# Nanobody substitutions against a HotDog ACOT-type protein

The target is a HotDog ACOT-type domain-containing protein from a Lentisphaeria bacterium.

Target sequence: MEETLAFEGLSRITSHLVMTGDLGVSGNLFGGKVMAWMDEAAAIYAMWATGSEKVVTRRFSEILFDKPVRNGELLEFYCGRPKTGRTSITFDIVASVRGMVKCQAECTFVAVNPDGSKKEVDWAKSPLA

Starting nanobody, numbered sequentially along the chain: QVQLQESGGGLVQAGGSLRLSCAASGRTSSIKLMGWFRQAPGKEREFVAAINWSTGKTKYVDSVKGRFTISRDNSKNTVYLEMNSLKPEDTAVYYCGAQTRYGPDIPSPDDYNYWGQGTQVTVSS

The predicted pose of the binder on its target:
């Protein structure tokens, strides 16, 4: 397995095998599917890091679709380099096929209580600690 | 926007040592990798060393392994290249580069978004 220096410190969160139902009109993986899968992986990472049952997407940075993803490829989603706030976490997300970056962003998620209010995160209890 | 400024170049005799510095400023939190490249007259810019900004893990071109050490000082947003046992073939302009986006692993200068102006290293016989 080839180790990418830039990916040091990131964790693989999810993977998706691209199937014919995931393709757009171009015949490549639909960009909306990539964005949905990015949000899924990022939410999983944020729930794990904050310990919160509920997180909400606050923002994603500019998303550039650098290279196409093709039918039958395994798209892997990595998260890391967290910056913690009182109720939030900001981190990087990278989508790649065998180390070739296809898409990436910085994102912020907010922990929330059941009533939707912001939830203070106890970072001392986080697996990041 | 990241700005990079190299320093520490100069003239040294073969077998000698130099330490290069590269100070980063601006949006330094976006940096994924920092690296050193060098360019001799009439040649293309070539990879020397790189460091993962978050973890400190390093990679080197084979010709400098055991002689050069890349390191960082997080408190100063600065990367260093300690060059020992210098040879005349190490003579080049040394450039500091930064990757602020994830990309393919390191030998290609095309993957670095920001560059310093370069610092001359001259190794005499």
């Amino acid at each position: 397995m080839e180790e990418t220096l830039a990916f040091e410190g990131l964790s693989r969160i999810t993977s998706h095998l691209v199937m014919t139902g995931d393709l757009g009109v171009s015949g490549n993986l639909f960009g909306g599917k990539v964005m949905a899968w990015m949000d899924e992986a990022a939410a999983i990472y944020a729930m794990w890091a904050t310990g919160s049952e509920k997180v909400v997407t606050r923002r994603f940075s500019e998303i550039l679709f650098d290279k196409p993803v093709r039918n039958g490829e395994l798209l892997e989603f990595y998260c890391g380099r967290p910056k913690t706030g009182r109720t939030s976490i900001t981190f990087d997300i990278v989508a790649s096929v065998r180390g070739m970056v296809k898409c990436q962003a910085e994102c912020t998620f907010v922990a929330v209580n059941p009533d939707g209010s912001k939830k203070e995160v106890d970072w001392a209890k986080s697996p990041l600690a | 926007q990241v700005q990079l400024q190299e320093s520490g170049g100069g003239l040294v005799q073969a077998g000698g040592s130099l330490r290069l510095s590269c100070a980063a400023s601006g949006r330094t939190s976006s940096i994924k990798l920092m690296g050193w490249f060098r360019q001799a007259p009439g040649k293309e810019r070539e990879f020397v060393a790189a460091i993962n900004w978050s973890t400190g893990k390093t990679k080197y071109v084979d010709s400098v392994k055991g002689r050069f050490t890349i390191s960082r000082d997080n408190s100063k947003n600065t990367v260093y290249l300690e060059m020992n046992s210098l040879k005349p073939e190490d003579t080049a302009v040394y450039y500091c580069g930064a990757q602020t986006r994830y990309g393919p692993d390191i030998p290609s200068p095309d993957d670095y978004n920001y560059w310093g102006q370069g610092t001359q290293v001259t190794v005499s016989s």

All structures and binding changes described here are computed predictions, not measurements.

## 1. Ser29→Leu

Would Ser29→Leu in the binder's CDR1 help or hurt the interaction?

Prediction: Neither, really. Serine and leucine both only graze target Lys83, so the larger hydrophobic side chain seems to find little to cover. The starting design remains the current lead.

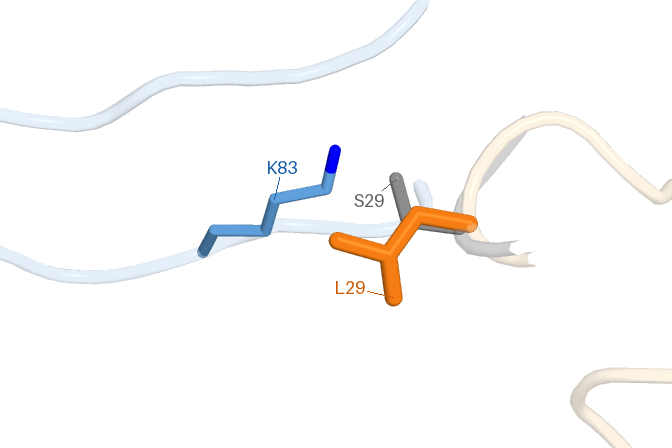
Ser29→Leu beside target Lys83, with the old side chain gray, the new one orange and the target blue. In every panel, a dashed line is a polar contact in that particular model; the text goes by what most predictions agree on, which may be fewer bonds.

## 2. Thr55→Val

How does Thr55→Val in CDR2 affect affinity?

Prediction: There is no discernible effect. Valine swaps threonine's hydroxyl for a methyl and rests against target Glu8 just the same, suggesting that the hydroxyl is dispensable. Thr55 stays.

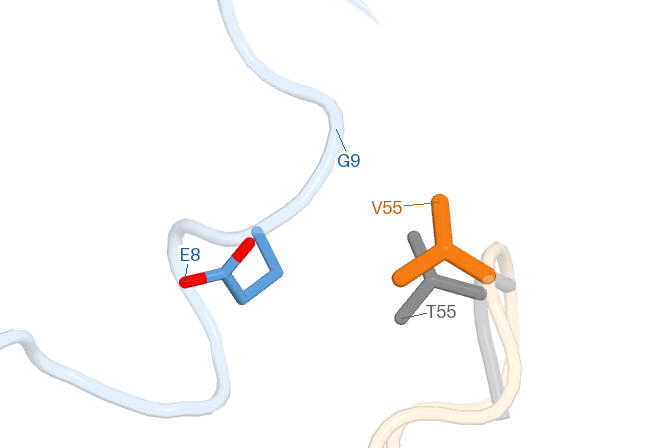
Thr55→Val with target Glu8 and Gly9.

## 3. Ile51→Met

If Ile51→Met were made in CDR2, would binding suffer?

Prediction: No, it would hold steady. Flexible methionine, like branched isoleucine, makes only glancing contact with target Leu5. Ile51 stays.

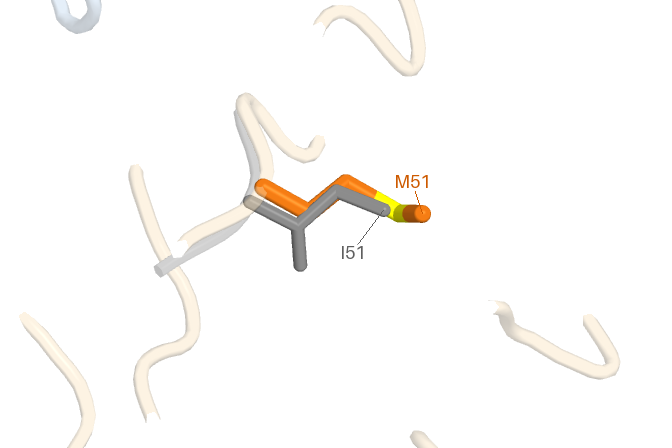
Ile51→Met, with no target residue near enough to draw.

## 4. Leu33→His

What is the net effect of Leu33→His in CDR1?

Prediction: A net loss in binding. Leucine lies against Leu5 and Ala6 on a target helix. Histidine still meets Leu5 and hydrogen-bonds to its backbone, but loses Ala6. A polar ring probably suits this nonpolar patch poorly, despite the new bond. The substitution is dropped.

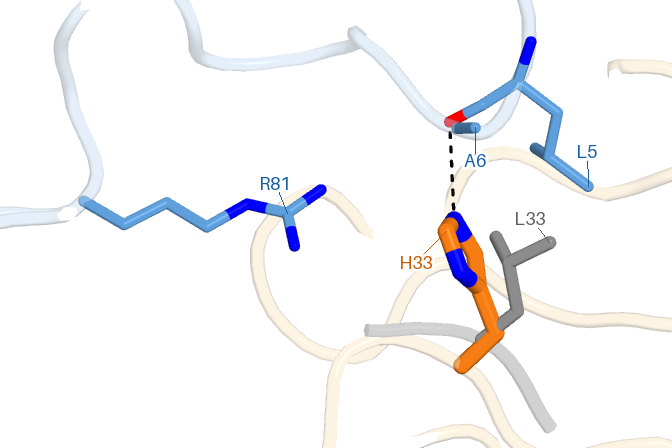
Leu33→His with target Leu5, Ala6 and Arg81.

## 5. Pro104→Ser

Is the CDR3 variant Pro104→Ser a weaker or stronger partner?

Prediction: Stronger, it appears. Proline has no lasting contact with the target, whereas serine settles against target Met100 and hydrogen-bonds to the backbone of Val101. Unlike proline, serine can donate hydrogen bonds and leaves the loop more freedom, which may help it meet this strand. This variant becomes the current lead.

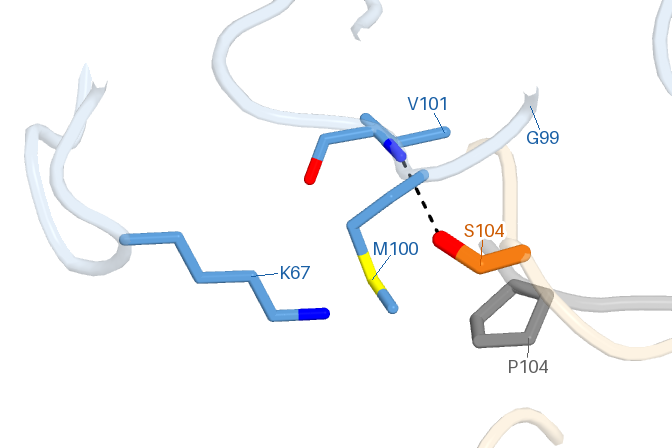
Pro104→Ser with target Lys67, Gly99, Met100 and Val101.

## 6. Leu33→Val + Thr58→Ala + Asp111→Tyr

Would Leu33→Val + Thr58→Ala + Asp111→Tyr help or hurt?

Prediction: Hurt. In CDR1, the shorter valine keeps target Ala6 but gives up Leu5. Position 58 in CDR2 only brushes Leu5 either way, and position 111 in CDR3 has no steady contact. Binder Ser104 also loses its hold on target Met100 and Val101, which may explain the decline, though no single substitution can be blamed. The set is dropped.

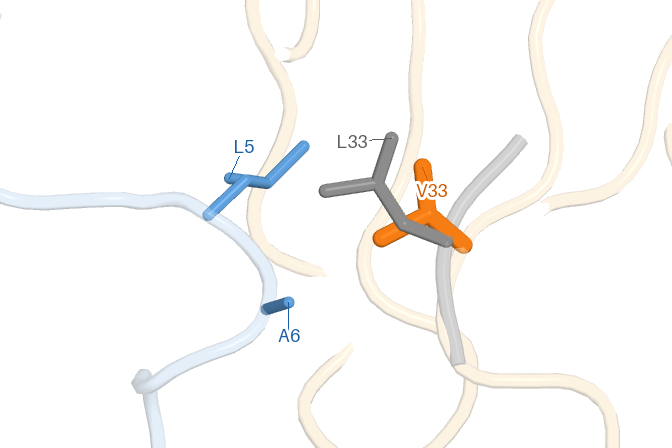
Leu33→Val with target Leu5 and Ala6.

## 7. Ser29→Asp

What does Ser29→Asp in CDR1 do to affinity?

Prediction: Nothing discernible. Serine has no stable contact in the current lead, and aspartate adds a salt bridge to target Lys83. At the interface's edge, such a pairing may barely repay the cost of displacing water. Ser29 stays.

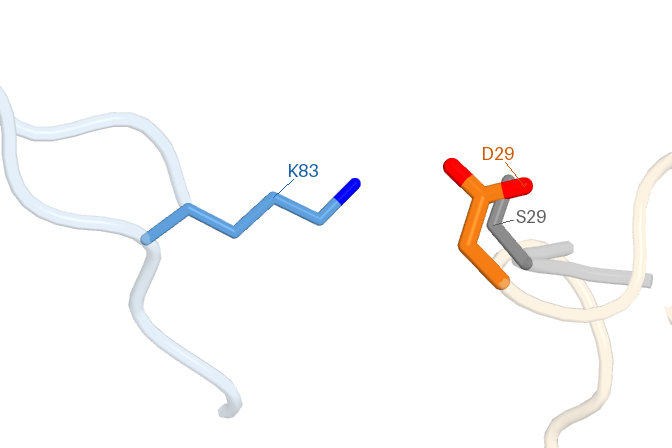
Ser29→Asp with target Lys83.

## 8. Leu33→Val + Gly103→Lys + Pro107→Arg

Would binding suffer with Leu33→Val + Gly103→Lys + Pro107→Arg?

Prediction: No, it would actually improve. Val33 again keeps only target Ala6. In CDR3, Lys103 skims target Ala6 and Val101, as glycine did, but no longer Phe7; position 107 has no steady contact before or after.

The new contacts arise elsewhere: binder Lys59 meets target Leu5, and binder Ser104 adds a hydrogen bond to the backbone of target Gly99. Replacing a glycine and a proline may reshape CDR3, but the credit cannot be divided. All three substitutions enter the current lead.

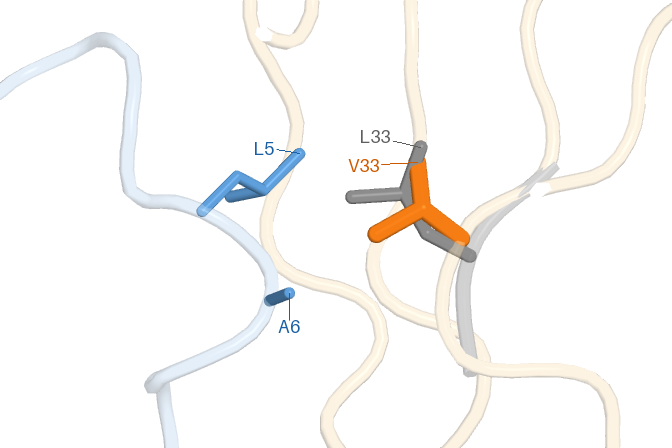
Leu33→Val beside target Leu5 and Ala6.

## 9. Ala50→Ser + Tyr102→Leu + Ser104→Asp

What is the net effect of Ala50→Ser + Tyr102→Leu + Ser104→Asp?

Prediction: A large loss in binding. No reliable bound arrangement emerges, so only the old contacts offer clues. Ala50 in CDR2 hardly reaches target Leu5. Tyr102 in CDR3, however, nestles among target Ala6, Phe7, Leu10, Asp92, Val94 and Gln104, with a hydrogen bond to Asp92 and a backbone hydrogen bond to Gln104.

Leucine lacks tyrosine's ring and hydroxyl, while aspartate at binder position 104 may sit badly near the target backbone carbonyls. Either could contribute. The current lead stands.

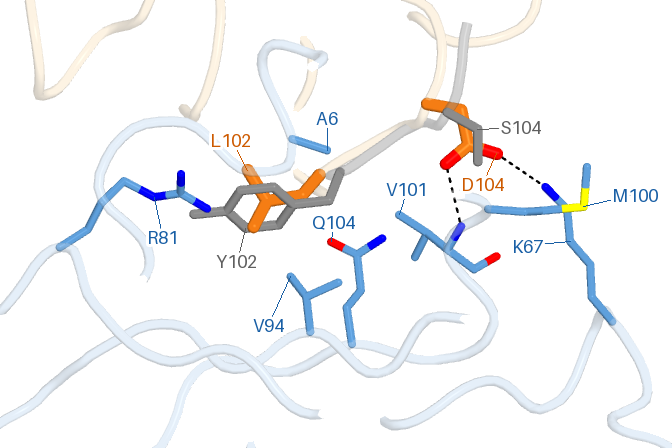
Tyr102→Leu + Ser104→Asp with target residues including Ala6, Val94, Met100, Val101 and Gln104.

## 10. Ile106→Val

Does Ile106→Val in CDR3 make a weaker or stronger partner?

Prediction: Apparently neither. Valine is a carbon shorter but still rests on target Leu5. Binder Lys59 loses its own contact with Leu5, seemingly at little cost. Ile106 stays.

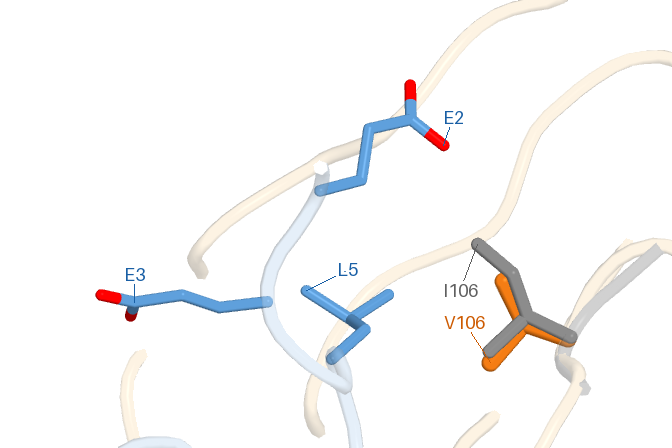
Ile106→Val with target Glu2, Glu3 and Leu5.

## 11. Ile31→Asp + Ile51→Thr + Tyr102→Ile

Would Ile31→Asp + Ile51→Thr + Tyr102→Ile help or hurt?

Prediction: Hurt, and badly. The complex can no longer be modelled with confidence. In the current lead, Ile31 in CDR1 makes a backbone hydrogen bond to target Arg81, and Ile51 scarcely meets Leu5. Losing Tyr102 is the likeliest cause, since isoleucine cannot reproduce its broad ring or its bond to target Asp92, but the other substitutions may contribute. None is kept.

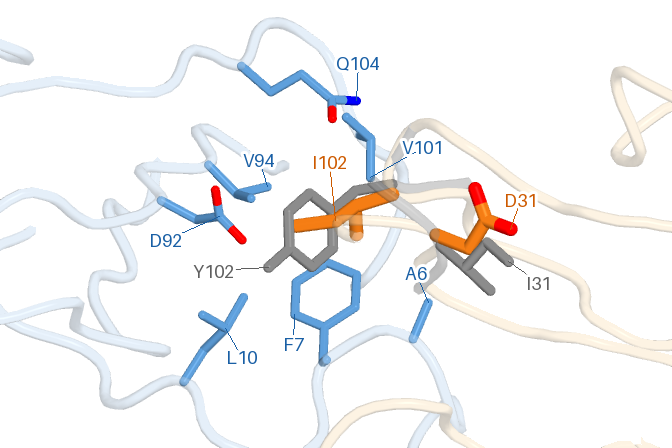
Tyr102→Ile + Ile31→Asp with target residues including Phe7, Leu10, Asp92 and Val94.

## 12. Ser29→Gln + Arg101→Phe + Tyr102→Thr

How does Ser29→Gln + Arg101→Phe + Tyr102→Thr affect affinity?

Prediction: Affinity decreases sharply. The bound geometry is again too uncertain to read. Beforehand, Ser29 only grazes target Arg81, and Arg101 in CDR3 leans on target Gln104. Phenylalanine removes a charge there, and threonine is probably too small to fill Tyr102's largely nonpolar site. The current lead is unchanged.

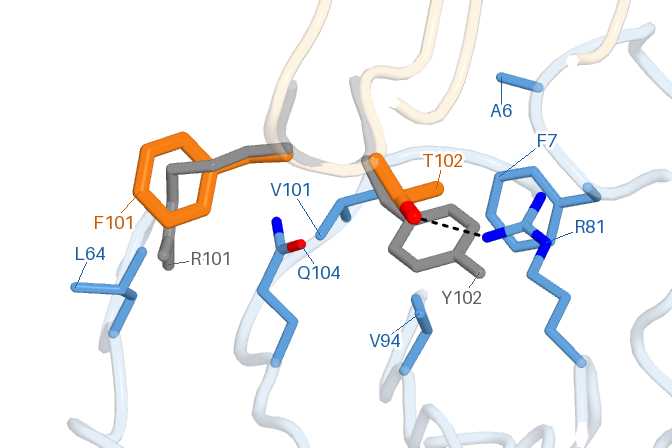
Tyr102→Thr + Arg101→Phe with target residues including Phe7, Leu64, Val94 and Gln104.

## 13. Ser29→Asp

If Ser29→Asp were made in the current lead, would binding suffer?

Prediction: No, it would stay about level. Aspartate trades serine's faint contact with target Arg81 for a salt bridge to Lys83. As in variant 7, that pairing seems to add little, and Ser29 stays.

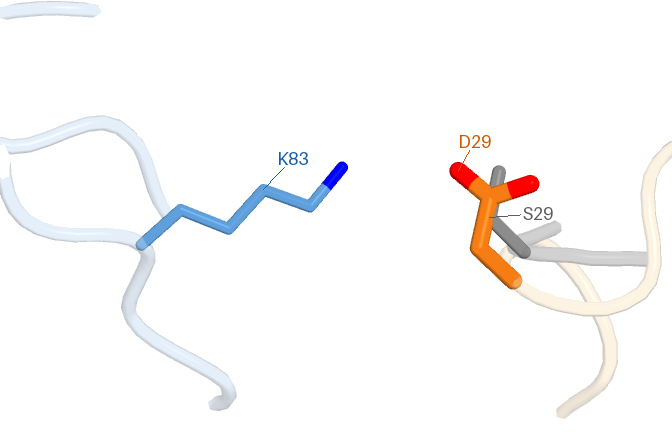
Ser29→Asp beside target Lys83.

## 14. Val33→Ile + Tyr102→Val + Ile106→Tyr

What is the net effect of Val33→Ile + Tyr102→Val + Ile106→Tyr?

Prediction: A large loss in binding. Val102 keeps target Ala6, Phe7, Val94 and Gln104, including the backbone hydrogen bond, but loses Leu10 and Asp92 entirely. Binder Ile31 also lets go of target Arg81, and binder Ser104 of Gly99 and Met100.

There are gains: Ile33 reaches target Leu5 as well as Ala6, Tyr106 keeps Leu5 and hydrogen-bonds to Glu2, and binder Arg101 meets target Leu64. These apparently cannot offset the losses around the tyrosine site, and the set is dropped.

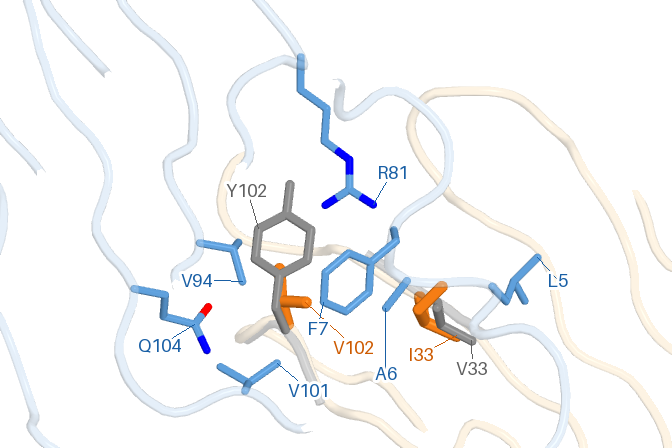
Tyr102→Val + Val33→Ile with target residues including Leu5, Ala6, Phe7, Val94 and Gln104.

## 15. Ser108→Thr

Is the CDR3 variant Ser108→Thr a weaker or stronger partner?

Prediction: Neither, it seems. Position 108 has no steady target contact with either residue. Binder Lys32 and Asn52 pick up hydrogen bonds to target Arg81, without evident benefit. Ser108 stays.

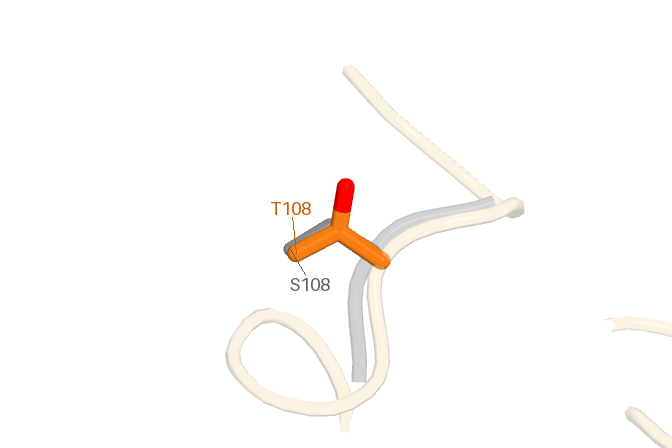
Ser108→Thr, with no target residue close enough to show.

## 16. Ser54→Phe

Would Ser54→Phe in CDR2 help or hurt?

Prediction: It makes little difference. The ring lies against target Arg81, which serine only brushes. Aromatic rings can pair well with arginine, but this contact may be too exposed to matter. Ser54 stays.

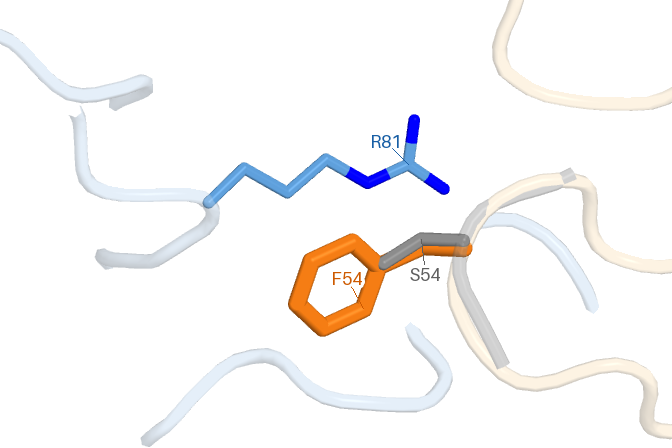
Ser54→Phe with target Arg81.

## 17. Thr55→Lys

What does Thr55→Lys in CDR2 do to affinity?

Prediction: It has no discernible effect. Lysine keeps contact with target Glu8 and extends to Gly9, but forms no salt bridge. Meanwhile binder Lys57 exchanges its salt bridge with Glu8 for a backbone hydrogen bond, so gains and losses may cancel. Thr55 stays.

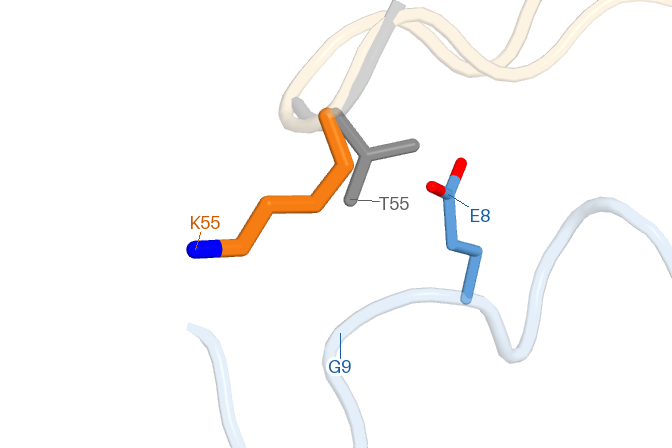
Thr55→Lys with target Glu8 and Gly9.

## The best design and what the target wants

The best design is variant 8, carrying Leu33→Val + Gly103→Lys + Pro104→Ser + Pro107→Arg. It is predicted to bind far better than the start, with a confidently modelled interface.

Final sequence: QVQLQESGGGLVQAGGSLRLSCAASGRTSSIKVMGWFRQAPGKEREFVAAINWSTGKTKYVDSVKGRFTISRDNSKNTVYLEMNSLKPEDTAVYYCGAQTRYKSDIRSPDDYNYWGQGTQVTVSS

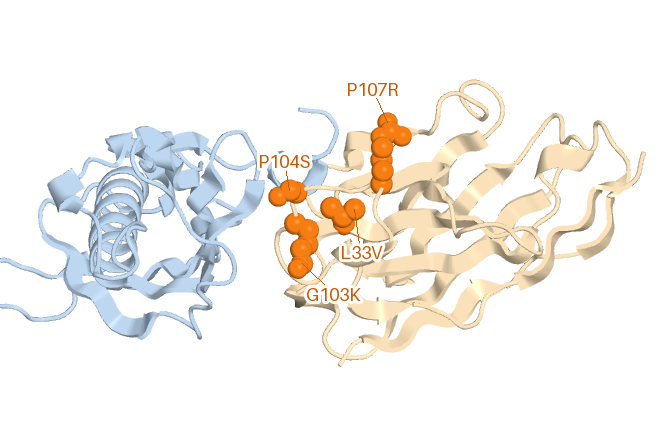
The final complex, with the target pale blue, the binder pale orange and the substituted side chains as orange spheres.

The predictions favor tyrosine at binder position 102, its ring among target Ala6, Phe7, Leu10 and Val94 and its hydroxyl available to Asp92. Every variant replacing it fares far worse, although each carries other substitutions too. They also favor serine at binder position 104, hydrogen-bonded to the backbone of target Gly99 and Val101. This is the only substitution predicted to help alone; Val33, Lys103 and Arg107 are supported only as a group.

Aliphatic side chains at binder positions 33 and 106 suit target Ala6 and Leu5. Around them, the model retains polar contacts from binder Asn52 to the backbone of target Leu5 and Glu8, from binder Ile31 to target Arg81, and from binder Lys32 and Lys57 to target Asp92 and Glu8, respectively.

The predictions argue against histidine at binder position 33 and against smaller, nonaromatic residues at 102. The substitutions tried alone at binder positions 29, 51, 54, 55 and 108 bring no computed gain, even when they add a salt bridge or an aromatic contact.